# Fitting a minibinder to a DinB-like domain

The site on this DinB-like domain-containing protein posed a problem of mixed chemistry. Leucine, valine and aromatic side chains lay among glutamates, arginines and a lysine, spread over both helices and loops. A binder covering such a surface has to shield the oily parts from water while leaving the charges either solvated or paired.

The target sequence: MSDANDQIPSGEIVPDDKDWTWTLTRPCPECGFEASAVGPELVPGSIAVLTRPWAKVLARADVRDRPAPGVWSALEYACHVRDVCALFAERTRLMLTEQSPRFANWDQDATAIEKSYRRADPDVVAGELAAAAQAYVESYAGVSGEQWDRPGVRSNGSEFTVLTLGQYGLHDLAHHLWDVRAAH

The starting design, a 64-residue minibinder: MPRRRNSPERQLRAFLNFLRRLENDPDLSDEFREDMEALLRRLIRRRRARRRSRRSAAAAFARD

Here is the predicted structure of the unmutated complex.
Amino acid sequence: MSDANDQIPSGEIVPDDKDWTWTLTRPCPECGFEASAVGPELVPGSIAVLTRPWAKVLARADVRDRPAPGVWSALEYACHVRDVCALFAERTRLMLTEQSPRFANWDQDATAIEKSYRRADPDVVAGELAAAAQAYVESYAGVSGEQWDRPGVRSNGSEFTVLTLGQYGLHDLAHHLWDVRAAH
Amino acid sequence: MPRRRNSPERQLRAFLNFLRRLENDPDLSDEFREDMEALLRRLIRRRRARRRSRRSAAAAFARD
């Protein structure tokens, strides 16, 4: 019997190829997070604050349950957050060490299938997410002065600085906590 | 004159607005509140320390 549980979910995932400058100009109309309000001094601490609750989320009895066919489970969201943290930590390091690096778009849906998010072990994911979040926090260690203004570019032409990439990542982290809030 | 986006007051307001969107899940909202308060307390301490240091440096220049 084939396992239909490998279907690619739809909805609620922010498209990677979209112009997201609106998330840096106003509070998100869905989750309410105002990423542009977060200044350099709070970026690494905010990463920690917005990732720490995942240990409790991953301990939920219903952690594997998709609330609807096109909506990820809390486990799948946790895997995504782990991988966002790893990706953004690397992008931040590149922006601090290279001159205006260019980043490929990331196919979030393909990654979820390739890494079997739906079948991941919640205890393993909790450790991996915590480690990836720590690496993301540490990617901002020692960032000061003009380093916050160092640029990077996504393949769609969107330009970032070390600061605005951090703010963009914070919105993703906040939004996915909001996504899993309704489980209780 | 507009307020800069990284003032402690603006950052607190942004976190409180986000906290309201989590209020129906007390496990998430209570932990977030505790961590947010600790984070903002550290920010305020760092800014006070920096202002103290700048005032000491300015006073040294003025004395000759």

The binder approached the site with two helices and the loop between them. A script chose each swap and applied it to the baseline, meaning the best design up to that point. All structures and effects on binding here came from computation, so they are presumably reasonable guesses, but none was measured.

## 1. L39Y

In predicted binding, the L39Y variant was severely impaired. Leu39, on the binder's second helix, had rested against the target's Leu42, Gly45 and Val49. Glycine has no side chain, so it can leave a shallow hollow on a helix where a partner comes close to the backbone. Tyrosine may have been too large and rigid for that space, but the model could not place this variant reliably, so there were no new contacts to check the idea against. Leucine stayed.

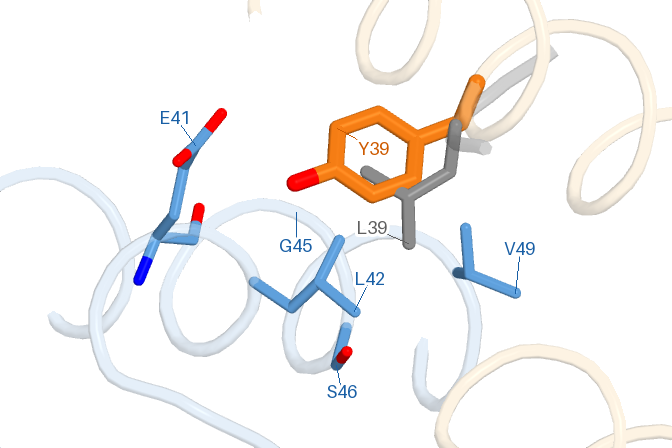
The L39Y swap beside the target's Glu41, Leu42, Gly45, Ser46 and Val49, with the old side chain in gray, the new one in orange and target residues in blue. These views use one predicted model apiece and draw its polar contacts as dashes; some don't hold up in repeat predictions, and the text doesn't count them.

## 2. E31F

The binder with E31F was expected to bind less avidly than the baseline. Glu31, early in the second helix, had formed salt bridges with the target's Arg52 and Lys56. The phenylalanine lay against those same residues and Pro53, while the binder's Asp27 also came to touch Lys56. A ring can cover the aliphatic stems of arginine and lysine but cannot balance their charges, and the added packing apparently did not repay the lost ion pairs. The swap was dropped.

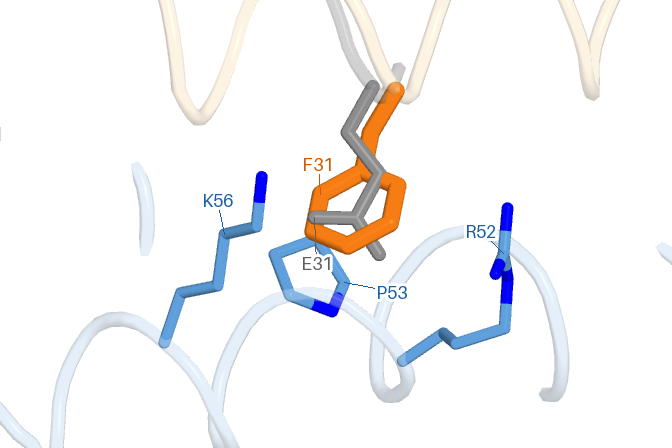
The E31F swap with the target's Arg52, Pro53 and Lys56.

## 3. N17R

In the model, the binder bearing N17R stuck to the target better than the baseline. Asn17, on the first helix, had only grazed Gly32 in a target loop. The longer arginine lay along Pro27 and Gly32 and reached Glu34 to form a salt bridge. One helical turn away, the binder's Arg21 added a hydrogen bond to the backbone of the target's Pro29. Arginine probably suited this spot because its stem could pack on the loop while its charged tip extended toward an acid. This variant became the baseline.

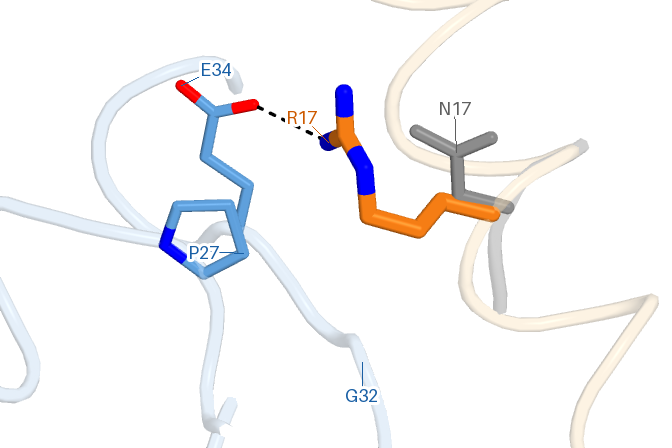
The N17R swap with the target's Pro27, Gly32 and Glu34.

## 4. E31D

E31D seemed to leave the predicted affinity intact. In the new baseline, the binder's Glu31 had paired only with the target's Lys56. Aspartate, shorter by one methylene, sat against Lys56 and formed salt bridges with both it and Arg52, though the extra pairing brought no evident benefit. Taken with E31F, this suggested that negative charge mattered more here than the exact length of the side chain. The baseline kept its glutamate.

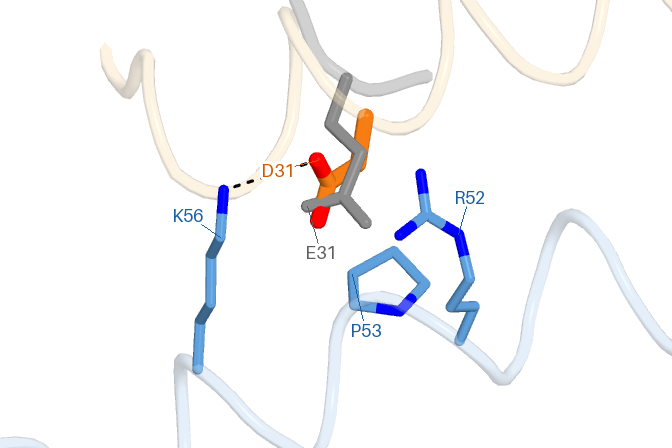
The E31D swap with the target's Arg52, Pro53 and Lys56.

## 5. L39E

For L39E, the predicted outcome was a loss of affinity. Where the binder's leucine had touched the target's Leu42, Gly45 and Val49, glutamate retained only Gly45. The binder's Met36 picked up a contact with Val49, which apparently did not make up the difference. The likely cost was giving up hydrophobic packing and putting a carboxylate on a nonpolar patch with no positive partner. The swap was discarded.

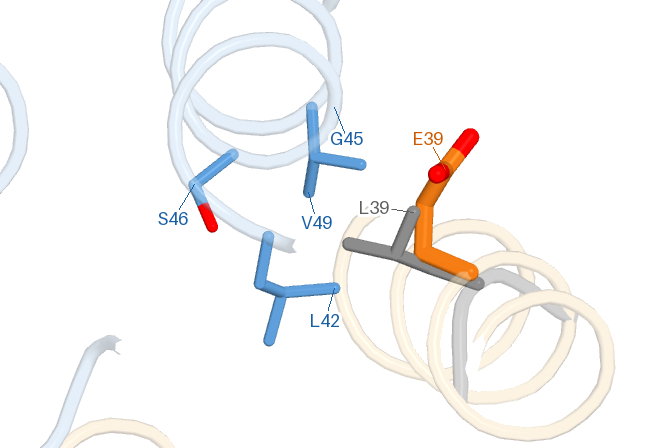
The L39E swap with the target's Leu42, Gly45, Ser46 and Val49.

## 6. R21W

As far as binding went, the R21W variant was computed to be badly impaired. Arg21, on the first helix, had hydrogen-bonded to the backbone of the target's Pro29 and Glu30 and leaned on its Cys31 and Gly32. Tryptophan left that loop for the target's Leu177, Trp178 and Arg181, and the whole binder shifted.

The binder's Phe15 and Phe18 gained contacts with the target's Leu50 and Leu177, respectively. However, its Arg10 lost a hydrogen bond to Ser36, its Arg17 came off Pro27, and its Leu22 came off Trp178. I took this to mean that Arg21 helped hold the helix in register against the loop, a job that new hydrophobic contacts elsewhere could not replace. Arginine was retained.

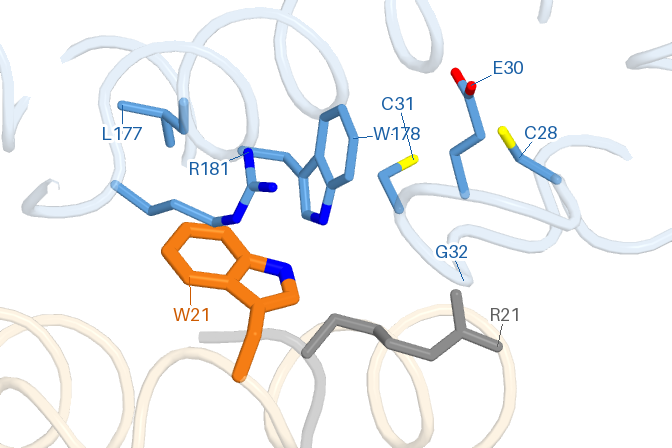
The R21W swap with the target's Cys28, Glu30, Cys31, Gly32, Leu177, Trp178 and Arg181.

## 7. F15K

The binder with F15K was predicted to bind far less avidly than the baseline. Phe15, on the first helix, had sat against the target's Phe33, which the binder's Phe18 also touched. The lysine variant yielded no trustworthy docked structure, so its contacts could not be read. Plausibly, replacing a ring with a flexible, charged chain broke up this aromatic cluster and put an amine where it would be poorly solvated. The baseline was unchanged.

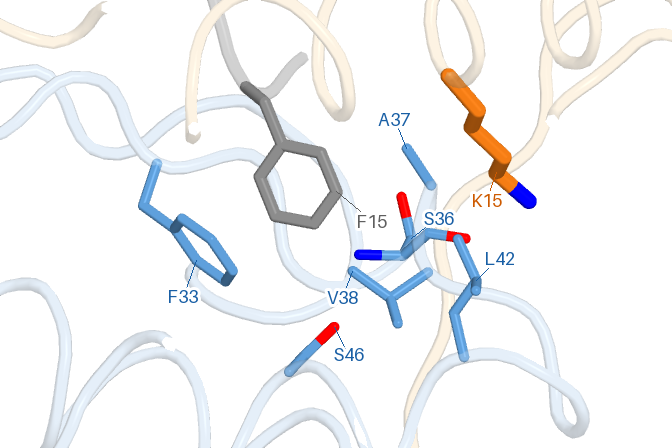
The F15K variant laid onto the earlier design's pose, with the target's Phe33, Ser36, Ala37, Val38, Leu42 and Ser46.

## 8. R17S

The binder bearing R17S was modelled as sticking less well than the baseline. Serine made a hydrogen bond to the backbone of the target's Gly32 but gave up arginine's packing on Pro27 and Gly32 and its salt bridge with Glu34. The binder's Phe18 also gained a contact with the target's Leu177. Since both serine and the original asparagine fared worse than arginine, the position appeared to reward reach, positive charge or both. Arg17 remained.

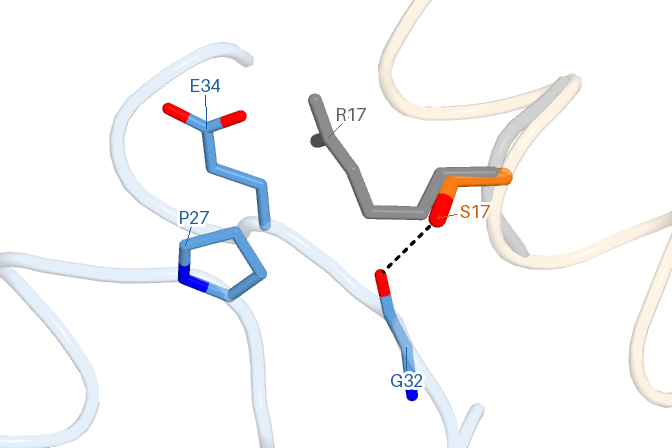
The R17S swap with the target's Pro27, Gly32 and Glu34.

## 9. L39F

L39F seemed to diminish the predicted affinity sharply. The binder's Leu39 had been seated among the target's Leu42, Gly45 and Val49, and with phenylalanine there the model found no convincing placement. Phenylalanine is hydrophobic and lacks tyrosine's hydroxyl, so that hydroxyl was unlikely to be the whole problem with L39Y. The bulk and flat shape of the ring were the more probable obstacles. This swap was also set aside.

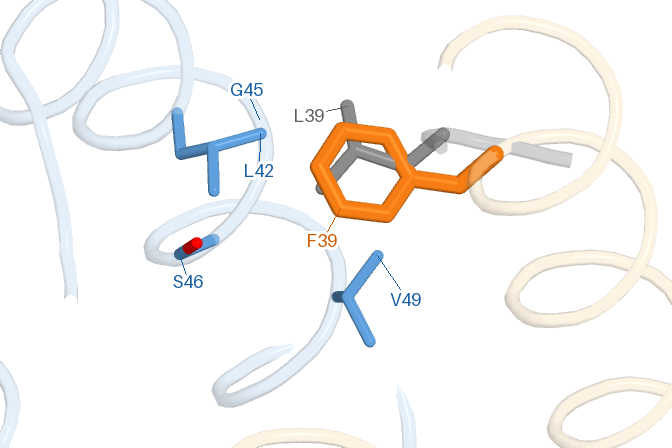
The L39F swap with the target's Leu42, Gly45, Ser46 and Val49.

## 10. R10Y

The predicted result of R10Y was a loss of affinity. Arg10, near the start of the first helix, had formed a salt bridge with the target's Glu34, hydrogen-bonded to Ser36 and touched Ala37. Tyrosine still met Glu34 and Ala37, but the salt bridge became a hydrogen bond from a neutral donor, and the bond to Ser36 disappeared.

The binder's Asn6 also lost its hydrogen bonds to the backbone of Ser36 and Ala37, and its Arg17 left Pro27. New packing appeared from the binder's Gln11 onto Ala37, Leu22 onto Arg181 and Leu40 onto Leu42, but it presumably counted for less than the weakened polar network. The baseline kept Arg10.

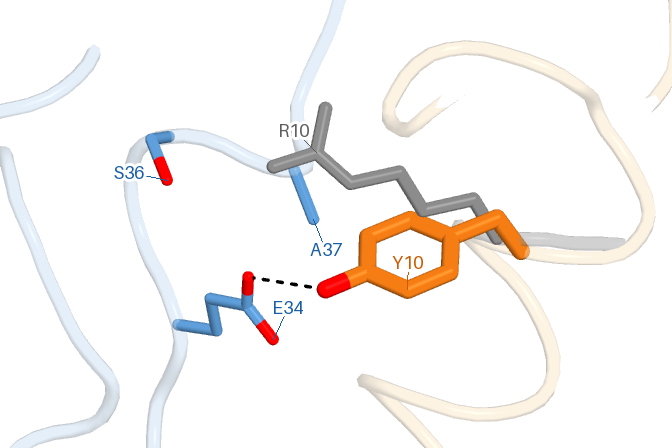
The R10Y swap with the target's Glu34, Ser36 and Ala37.

## 11. L39Y

Tried again, now on the baseline carrying N17R, the L39Y variant was severely impaired in predicted binding. This time there was a structure to inspect. Tyrosine touched the target's Leu42 and Gly45 and hydrogen-bonded to the backbone of Glu41, but it lost leucine's contact with Val49.

Farther off, the binder's Asp27 paired with the target's Arg60 and its Leu28 met Leu177. Meanwhile its Asn6 lost the backbone bond to Ala37, and its Arg21 let go of Pro29 and Gly32. Such distant changes fitted the idea that the ring could be housed only by disturbing the rest of the interface. Leucine again stayed.

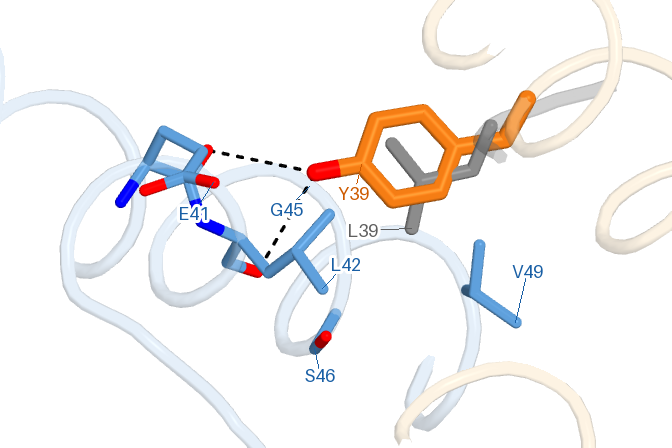
The L39Y swap on the N17R baseline, with the target's Glu41, Leu42, Gly45, Ser46 and Val49.

## 12. Q11L

The binder with Q11L was expected to bind about as avidly as the baseline. Gln11, on the first helix, had lain against the target's Val38 and Leu42 and hydrogen-bonded to the backbone of Gly39. Leucine kept the packing and extended it to Ala37, but could not make the hydrogen bond. The binder's Asn6 bonded to Gly39 instead, releasing the backbone of Ser36 and Ala37. The gains and losses apparently cancelled, and the swap was not carried forward.

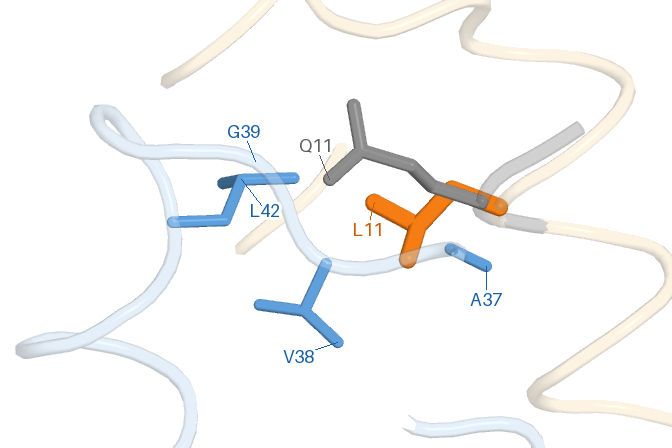
The Q11L swap with the target's Ala37, Val38, Gly39 and Leu42.

## 13. R51E

By the prediction, the binder bearing R51E stuck about as well as the baseline. Neither arginine nor glutamate at this position, well along the second helix, made a lasting contact with the target. That probably explains why even a reversal of charge had little effect. The baseline kept Arg51.

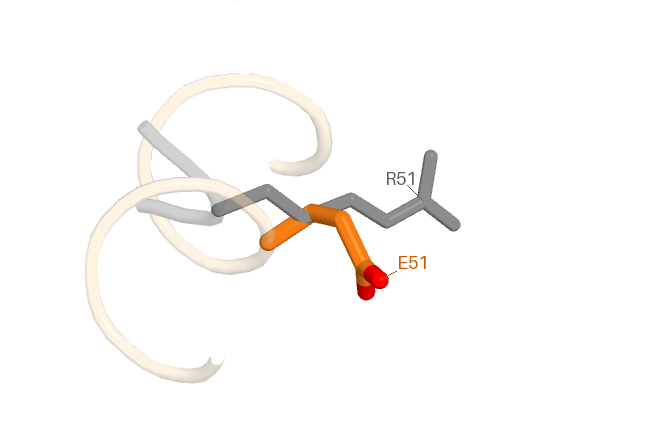
The R51E swap, with no target residue close enough to be drawn.

## 14. L43E

L43E seemed to diminish affinity in the model. Leu43, on the second helix, had packed against the target's Glu41 and Leu42. Glutamate kept both contacts but brought its negative charge close to that of Glu41. The binder's Arg46 formed a new salt bridge with Glu41 and its Asp27 paired with Arg60, while its Gln11 gained Ala37 but lost the backbone bond to Gly39. Repulsion, together with a more polar cover over Leu42, most likely outweighed the new pairs. The swap was not kept.

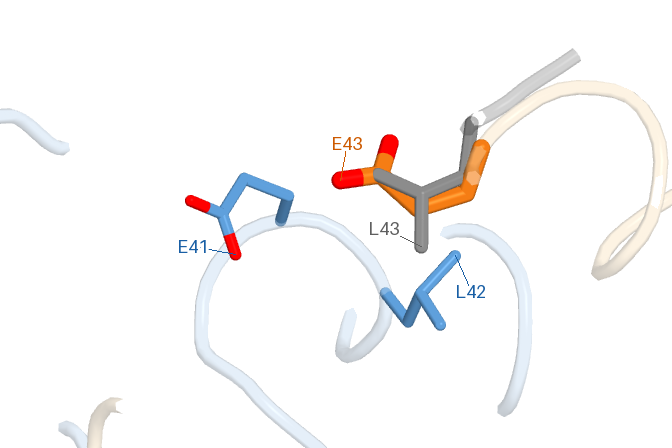
The L43E swap with the target's Glu41 and Leu42.

## 15. L22I

For L22I, the predicted outcome was a gain of affinity. At this position, late in the first helix, leucine and isoleucine both packed against the target's Trp178, so the direct contact did not explain the gain. The differences lay nearby: the binder's Phe18 and Leu28 both met the target's Leu177, and its Asp27 formed a salt bridge with Arg60, although its Glu31 lost the one with Lys56.

Isoleucine branches closer to the backbone and may have let this end of the binder settle more snugly. That reading was tentative, because each of those new contacts had also appeared in variants that fared worse. This variant became the baseline.

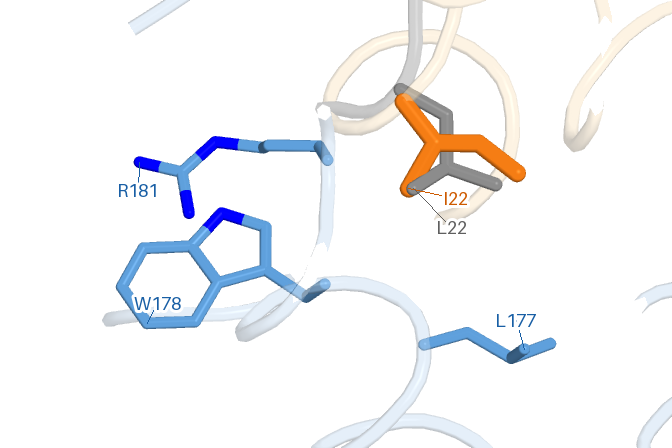
The L22I swap with the target's Leu177, Trp178 and Arg181.

The best design overall was therefore N17R+L22I. Its predicted binding was far better than that of the start, and the interface was modelled with confidence. Its Arg17 still lay on the target's Pro27 and Gly32 but no longer showed the salt bridge with Glu34, so packing may have been the more dependable part of that swap.

The final sequence: MPRRRNSPERQLRAFLRFLRRIENDPDLSDEFREDMEALLRRLIRRRRARRRSRRSAAAAFARD

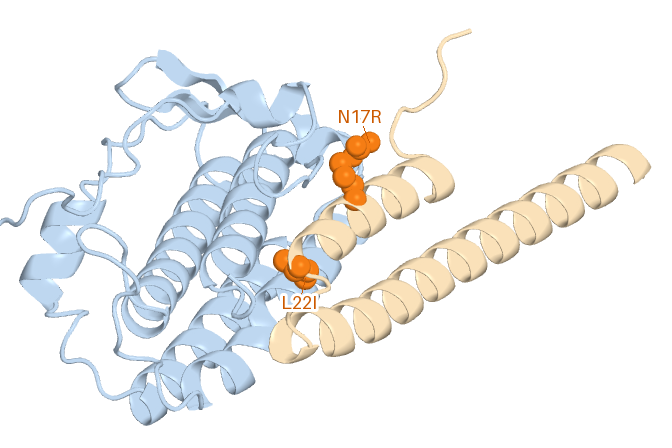
The whole final complex, with the target in pale blue, the binder in pale orange and the side chains changed by N17R+L22I as orange spheres.

What the predictions favored against this target was a hydrophobic center with closely matched shapes. They preferred phenylalanine to lysine at binder position 15, against the target's Phe33, and isoleucine to leucine at 22, against Trp178. Along the target's helix bearing Leu42 and Gly45, leucine was the best choice tried at both 39 and 43. The binder's Phe18, Leu28 and Phe32 also belonged to this center, though they were never varied.

Around it, the predictions favored arginine at binder positions 10, 17 and 21, where long side chains could lie along the target from Pro27 to Ala37 and offer hydrogen bonds to its backbone and polar groups. Position 31 did best with an acid of either length facing the target's Arg52 and Lys56. The binder's Asp25, Asp27 and Asp35 also paired with basic target residues, and its Arg47 and Arg50 with Glu41, but these were untested. Position 11 accepted glutamine or leucine, and 51 accepted either charge.

The predictions argued most strongly against a ring at binder position 39, tryptophan at 21 and lysine at 15. They also disfavored an acid at 39 or 43, a short side chain at 17, and trading the charged residues at 10 or 31 for aromatic ones.